An isoleucine on a strand of the target offered both a hydrophobic side chain and a backbone edge available for hydrogen bonding. The target was the UPF0235 protein CEE42_14275 from Candidatus Lokiarchaeota, and the binder was a nanobody, numbered sequentially here. Every structure and binding outcome below was computed, not measured.

Target sequence: MDFIKIKSNNLYLLGIRVKTNSKKREILRCSETDYNLTILLRSKPIQNKANRELLNLIKKKLKVSSDQVQIIAGLKKADKILQVSFSENIVESDIINRIFN

Starting nanobody: QVQLQESGGGLVQAGGSLRLSCAASGNTISNYVVGWYRQAPGKEREFVAGIFESFTFYADSVKGRFTISRDNAKNTVYLQMNSLKPEDTAVYYCAAQLPYSDYDYWGQGTQVTVSS

Backbone model:
């Protein structure tokens, strides 16, 4: 999946596009041509609210703690790069399964 | 700590193509999240495309027509613009941001004009 990049052992980057003011929170299914993961959030485009909703969603999906997920780029932008560290051996297919299932 | 110089703008007929360049100096461009933004007269600046490592991002209005790329040897980021439309007319800006920073370094902009 083009939205996931391994940085080092158990350290991954995720490319995410956020769309705020959505009617419901949803992770959109990727097509072969998607370069990022599109996530619909209910939050208004108020700086910290959308970021908190995004981080909580990713934390729950990937089953990690808050200090294992952070936005490293795009804090004030719709297109964000997240860094996720895992305390266990995780491969890309595990990440995909957690995000979509 | 990085200086950006855009080039490649100009006048082009609808359906045509242009390639914009964002040449960086003072630091290595691959360390930055680099984006193209545009602003038409009387409108707010809007995001066009961005690149960091292997990630690329596109505004919905340009997806499939524009391609962002990076040449590390030339320390330059490109925006290939195909199938241009009059509504693509704007001043195009290159901006760069270090990870974990919310400060952007901006170029001065280059005019793109698409005639019908």

That isoleucine, Ile72, met Tyr100 of the binder's CDR3 loop. The binder's CDR2 phenylalanines covered target Leu13, Gly15 and Ile81, while its acidic residues paired with target lysines and an arginine.

## Variant 1: Position 53

With Glu53 to Leu installed in CDR2, the binder was predicted to be far superior. Leucine gave up a salt bridge to target Lys7 but still lay against target Lys5. Nearby, binder Thr56 gained backbone hydrogen bonds to target Tyr35 and Asn36, so the loop may have seated better. This became the working design.

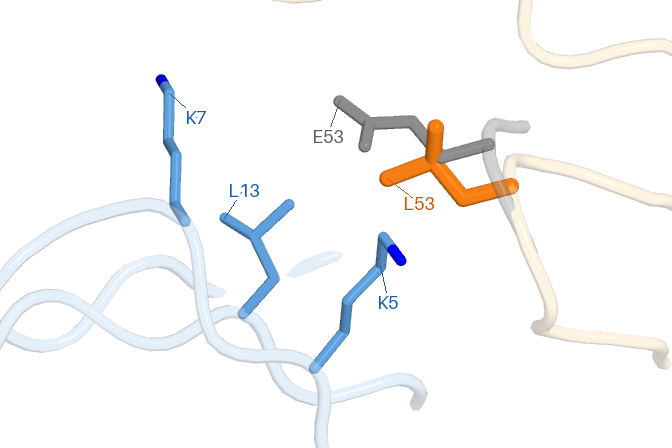
Glu53 to Leu beside target Lys5, Lys7 and Leu13, with the old side chain gray, the new one orange and target residues blue. Throughout, dashed lines are the polar contacts of just the one model drawn; the text follows the consensus of the predictions, so the two can differ.

## Variant 2: Position 100

Tyr100 to Asn greatly weakened predicted binding. The backbone hydrogen bond to target Ile72 survived, but the shorter side chain lost contact with that isoleucine and the hydrogen bonds to target Lys7 and Gln83. Backbone pairing alone seemed insufficient.

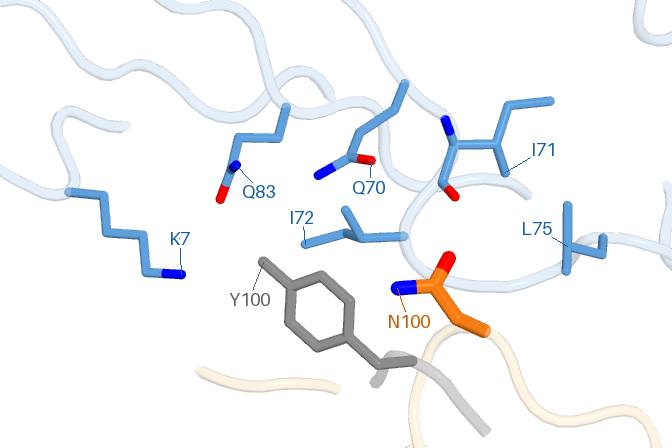
Tyr100 to Asn near target Lys7, Ile72 and Gln83.

## Variant 3: Position 100

When Tyr100 to Arg went ahead, the working design remained much the better predicted binder. The variant could not be placed reliably on the target. Tyrosine had hydrogen-bonded to target Lys7, so arginine may have brought like charges together in this pose.

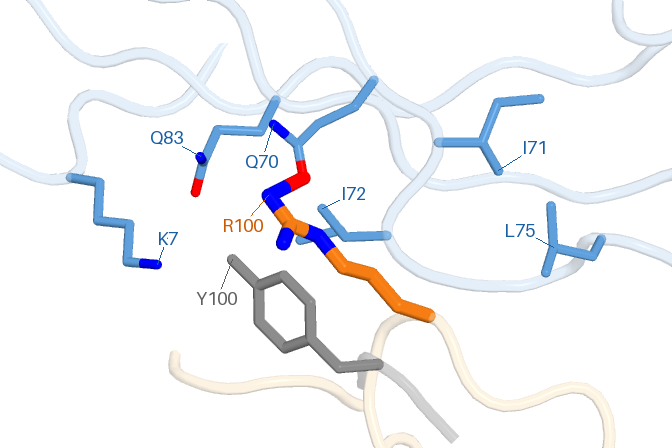
Tyr100 to Arg near target Lys7, Ile72 and Gln83.

## Variant 4: Positions 55, 56 and 102

The variant with Phe55 to Met, Thr56 to Val and Asp102 to Gln was expected to bind far less tightly. Methionine covered less of the target than the ring had, losing Phe3, Ile4, Gly15 and Ile81. Valine lost the backbone pairing with target Tyr35, and glutamine the salt bridge to target Lys76. Any of these could have contributed.

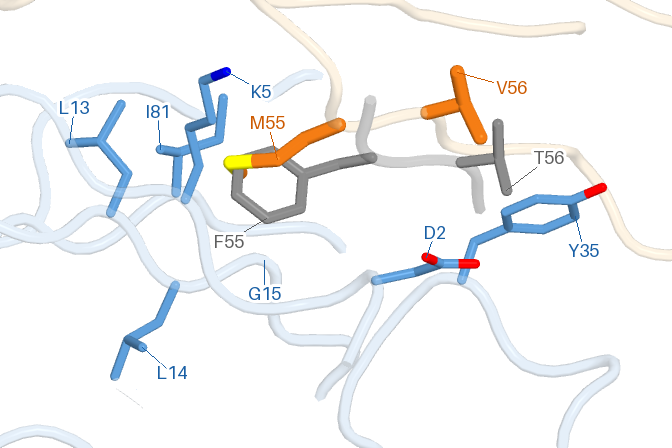
Phe55 to Met and Thr56 to Val near target Leu13, Tyr35 and Ile81.

## Variant 5: Position 58

Under Tyr58 to Lys in CDR2, predicted affinity moved downward. Both residues made the same backbone hydrogen bond to target Arg17, so the contacts did not explain the drop. Repulsion from that arginine was one possibility.

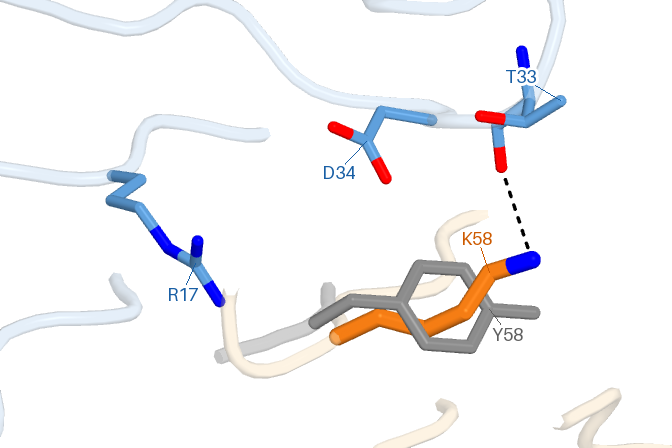
Tyr58 to Lys near target Arg17, Thr33 and Asp34.

## Variant 6: Positions 58 and 100

With Tyr58 to Lys and Tyr100 to Arg installed together, the binder was modelled as far inferior, with no dependable placement. Both changes put positive charge where a tyrosine had met a basic target residue, Arg17 or Lys7.

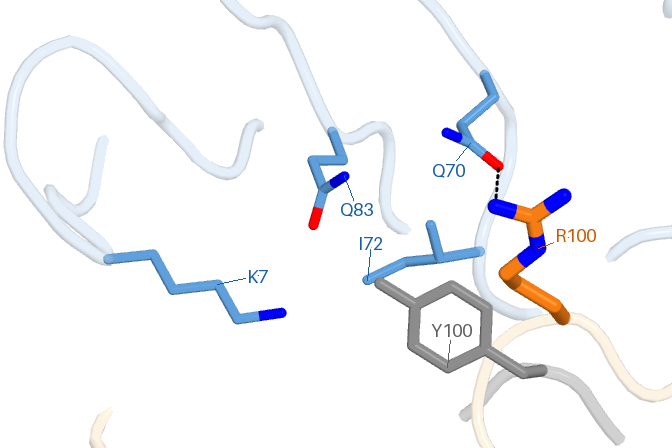
Tyr100 to Arg near target Lys7, Gln70 and Ile72.

## Variant 7: Positions 97 and 100

Gln97 to Glu with Tyr100 to Arg, both in CDR3, sharply weakened predicted binding. Glutamine had hydrogen-bonded to target Lys77, a plausible partner for glutamate, yet no clear pose emerged. Arginine alone had done the same, leaving glutamate's effect unknown.

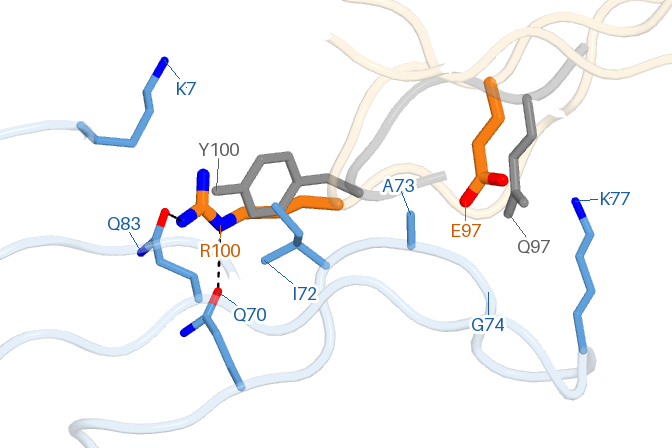
Gln97 to Glu and Tyr100 to Arg near target Ile72, Ala73 and Lys77.

## Variant 8: Positions 52, 54 and 100

After Phe52 to Leu, Ser54 to Val and Tyr100 to Thr, the working design stayed far ahead in predicted binding. The variant's position was uncertain. Serine had only grazed the target, so losing the rings against target Ile81 and Ile72 was the likelier cause.

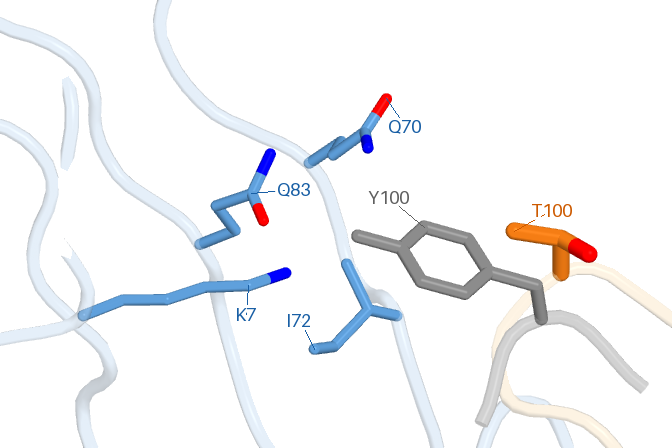
Tyr100 to Thr near target Lys7, Ile72 and Gln83.

## Variant 9: Positions 99, 102 and 104

The variant with Pro99 to Leu, Asp102 to Phe and Asp104 to Tyr was expected to bind much more weakly, and its pose was unresolved. It removed the acidic partners of target Lys76 and Lys77, along with a proline that may have shaped CDR3.

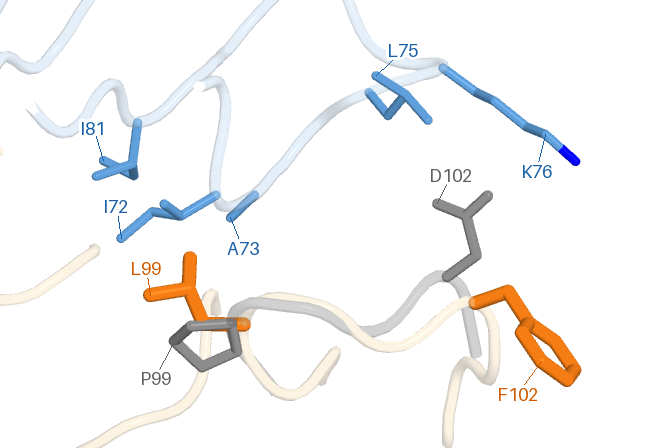
Pro99 to Leu and Asp102 to Phe near target Ile72, Leu75 and Lys76, with the variant laid onto the earlier design's pose.

## Variant 10: Position 98

Under Leu98 to Arg, computed affinity fell steeply and no reliable pose remained. Leucine had made no lasting target contact, so the interface offered no explanation. It may have supported the shape of CDR3.

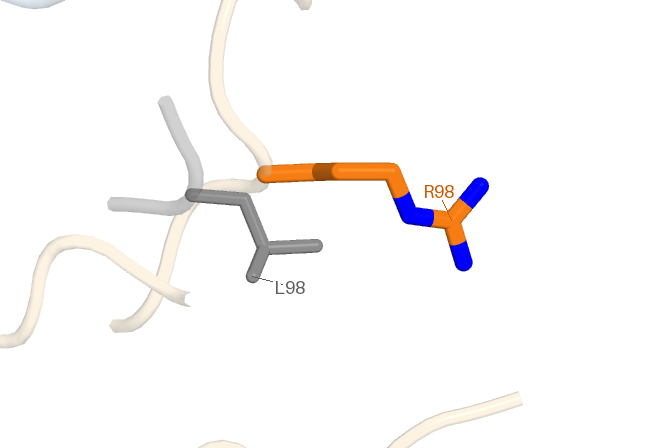
Leu98 to Arg, with no target residue close enough to be drawn.

## Variant 11: Positions 53 and 103

With Leu53 to Glu and Tyr103 to Glu installed, the binder was predicted to be superior, and it became the working design. Glu53 regained its salt bridge to target Lys7. The pose shifted, moving binder Phe52 from target Ile81 to Leu13 and Ile72.

Since position 53 had simply reverted, Glu103 was the only difference from the starting nanobody. Neither tyrosine nor glutamate there touched the target steadily, so the benefit was presumably indirect, perhaps through loop shape or added negative charge facing a lysine-rich site.

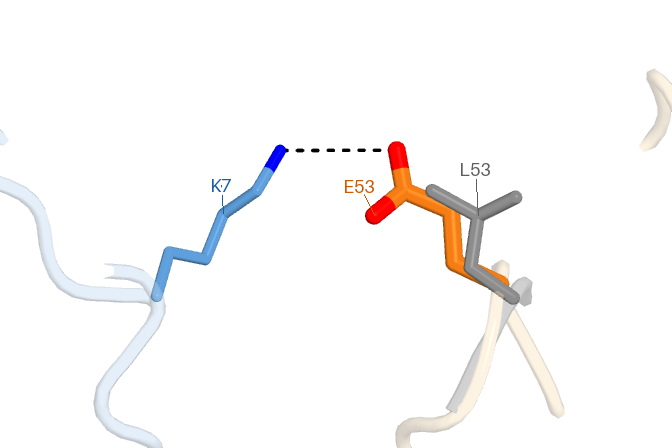
Leu53 to Glu beside target Lys7, with the old binder laid onto the new pose.

## Variant 12: Positions 52, 58 and 97

Phe52 to Tyr, Tyr58 to Trp and Gln97 to Trp greatly weakened predicted binding and left the placement unclear. The original residues had rested against target Leu13 and Ile72, Tyr35, and Ala73, respectively. Larger replacements may have crowded those surfaces.

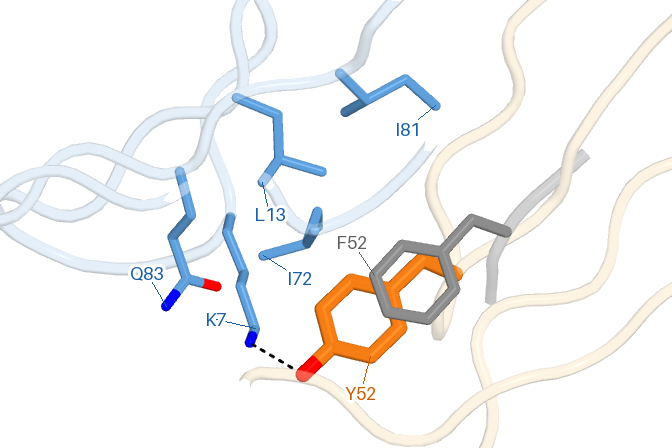
Phe52 to Tyr near target Leu13, Ile72 and Ile81.

## Variant 13: Positions 55, 98 and 102

With Phe55 to Ser, Leu98 to Tyr and Asp102 to Lys, the working design remained by far the better predicted binder. The variant docked differently. Ser55 lost the ring's contacts with target residues 5 to 7 and Leu13, while Tyr98 merely brushed target Lys5. Lys102 paired with target Asp2, abandoning Lys76. That new salt bridge apparently could not offset the losses.

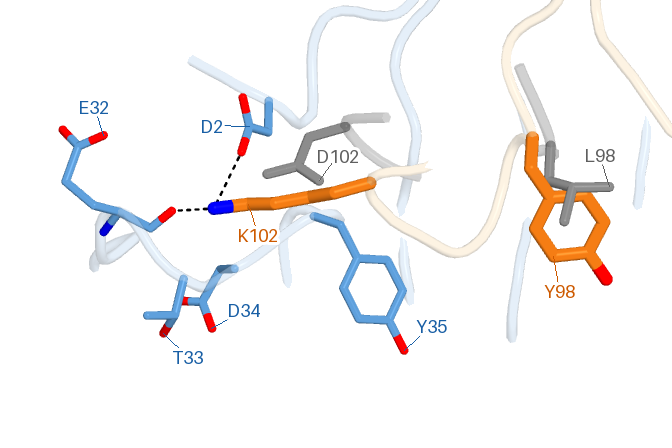
Asp102 to Lys and Leu98 to Tyr near target Asp2, Glu32 and Tyr35, with the old binder laid onto the new pose.

## Variant 14: Position 57

The Phe57 to Tyr variant was expected to bind far less tightly and had no trustworthy pose. This CDR2 ring had lain against target Lys5, Leu13, Gly15 and Ile81. The added hydroxyl probably lacked room or a hydrogen-bonding partner in that largely nonpolar patch.

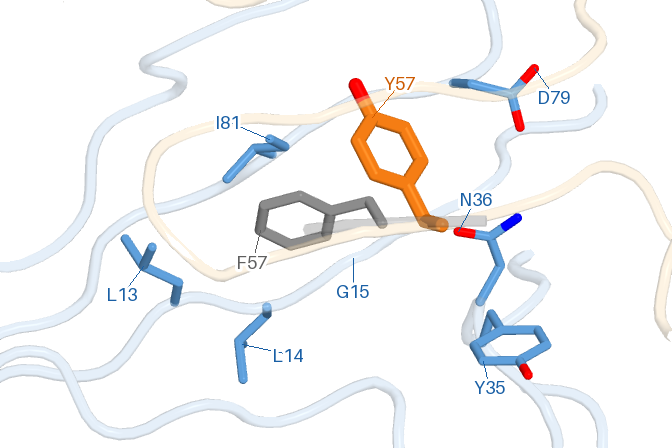
Phe57 to Tyr near target Leu13, Gly15 and Ile81.

## Variant 15: Positions 53 and 55

Under Glu53 to Tyr and Phe55 to Trp, predicted affinity dropped sharply and the binder's placement became uncertain. The salt bridge to target Lys7 was removed, and two bulky rings may have fitted poorly beside target Lys5 and Leu13.

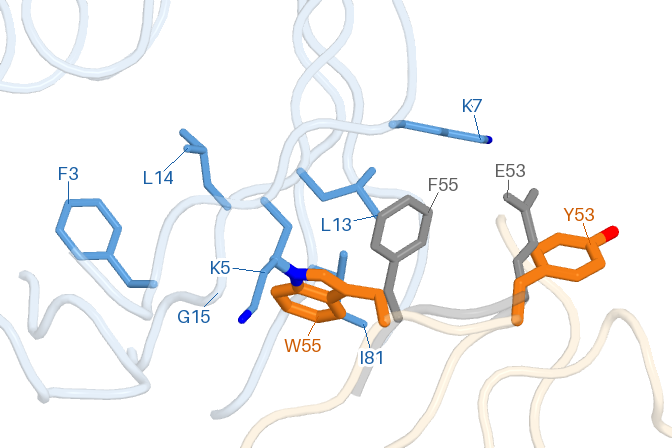
Glu53 to Tyr and Phe55 to Trp near target Lys5, Lys7 and Leu13.

## Variant 16: Positions 58, 97 and 100

With Tyr58 to Lys, Gln97 to Glu and Tyr100 to Arg installed, the binder was predicted to be superior, and all three changes were carried forward. Glu97 kept its contacts with target Ala73 and Gly74 and added a salt bridge to Lys77. Lys58 preserved contacts with target Tyr35 and Asn36. Arg100 lost a hydrogen bond to target Gln70 but still lay along Gln70 and Ile72 and paired with the latter's backbone.

These changes had fared poorly alone or in pairs on the earlier working design. In the shifted pose, positions 58 and 100 no longer contacted target Arg17 and Lys7, which may have made positive charge tolerable. No single change could be credited.

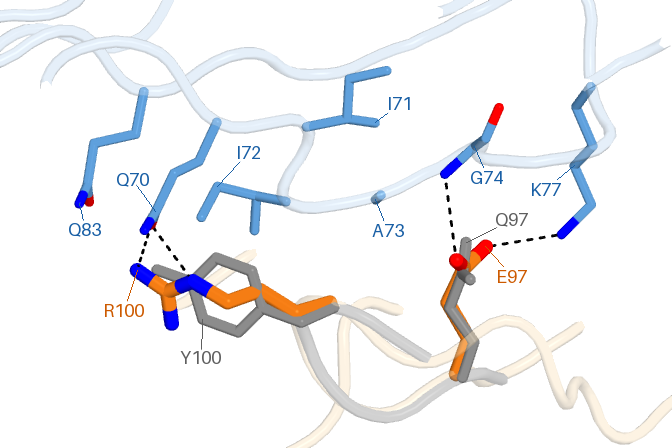
Gln97 to Glu and Tyr100 to Arg near target Gln70, Ile72 and Lys77.

## Variant 17: Positions 53, 98 and 100

Glu53 to Pro, Leu98 to Ile and Arg100 to Gly severely weakened predicted binding, leaving no convincing pose. Leucine had only skimmed target Ile72, but the other changes removed the salt bridge to target Lys7 and the side chain covering Ile72. Proline and glycine may also have disturbed the loops.

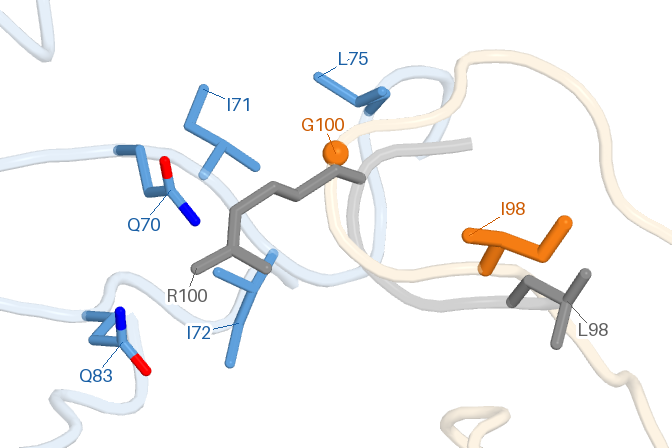
Leu98 to Ile and Arg100 to Gly near target Gln70, Ile72 and Leu75.

## What the target asked of a binder

Variant 16 was the best design, predicted to bind far better than the start. It retained Tyr58 to Lys, Gln97 to Glu, Tyr100 to Arg and Tyr103 to Glu.

Final nanobody: QVQLQESGGGLVQAGGSLRLSCAASGNTISNYVVGWYRQAPGKEREFVAGIFESFTFKADSVKGRFTISRDNAKNTVYLQMNSLKPEDTAVYYCAAELPRSDEDYWGQGTQVTVSS

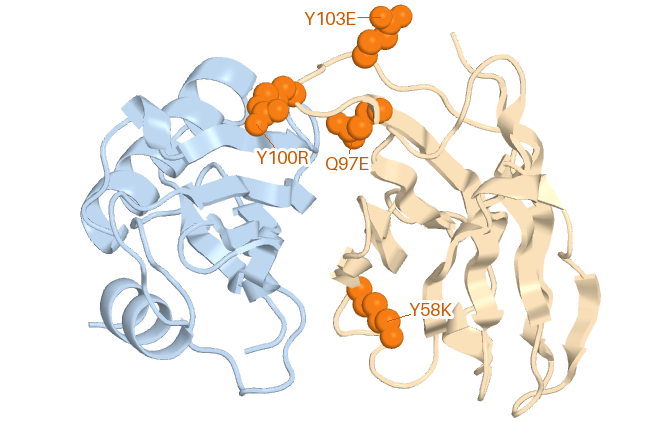
The final complex, with the target pale blue, the binder pale orange and side chains differing from the start as orange spheres.

The predictions favored phenylalanines at binder positions 52, 55 and 57 over the target patch around Leu13, with the clearest evidence at 57. They favored acidic residues at binder positions 97, 102 and 104, facing target Lys76 and Lys77, and at 103 just off the interface. Binder position 53 accepted leucine or glutamate. Position 100 needed a long side chain against target Ile72, alongside the backbone hydrogen bond.

Designs fared poorly when they resized the phenylalanines, shortened residue 100, removed the CDR3 aspartates or replaced Leu98, although many of those changes came in groups. The predictions also argued against positive charge where the pose placed it beside a target lysine or arginine.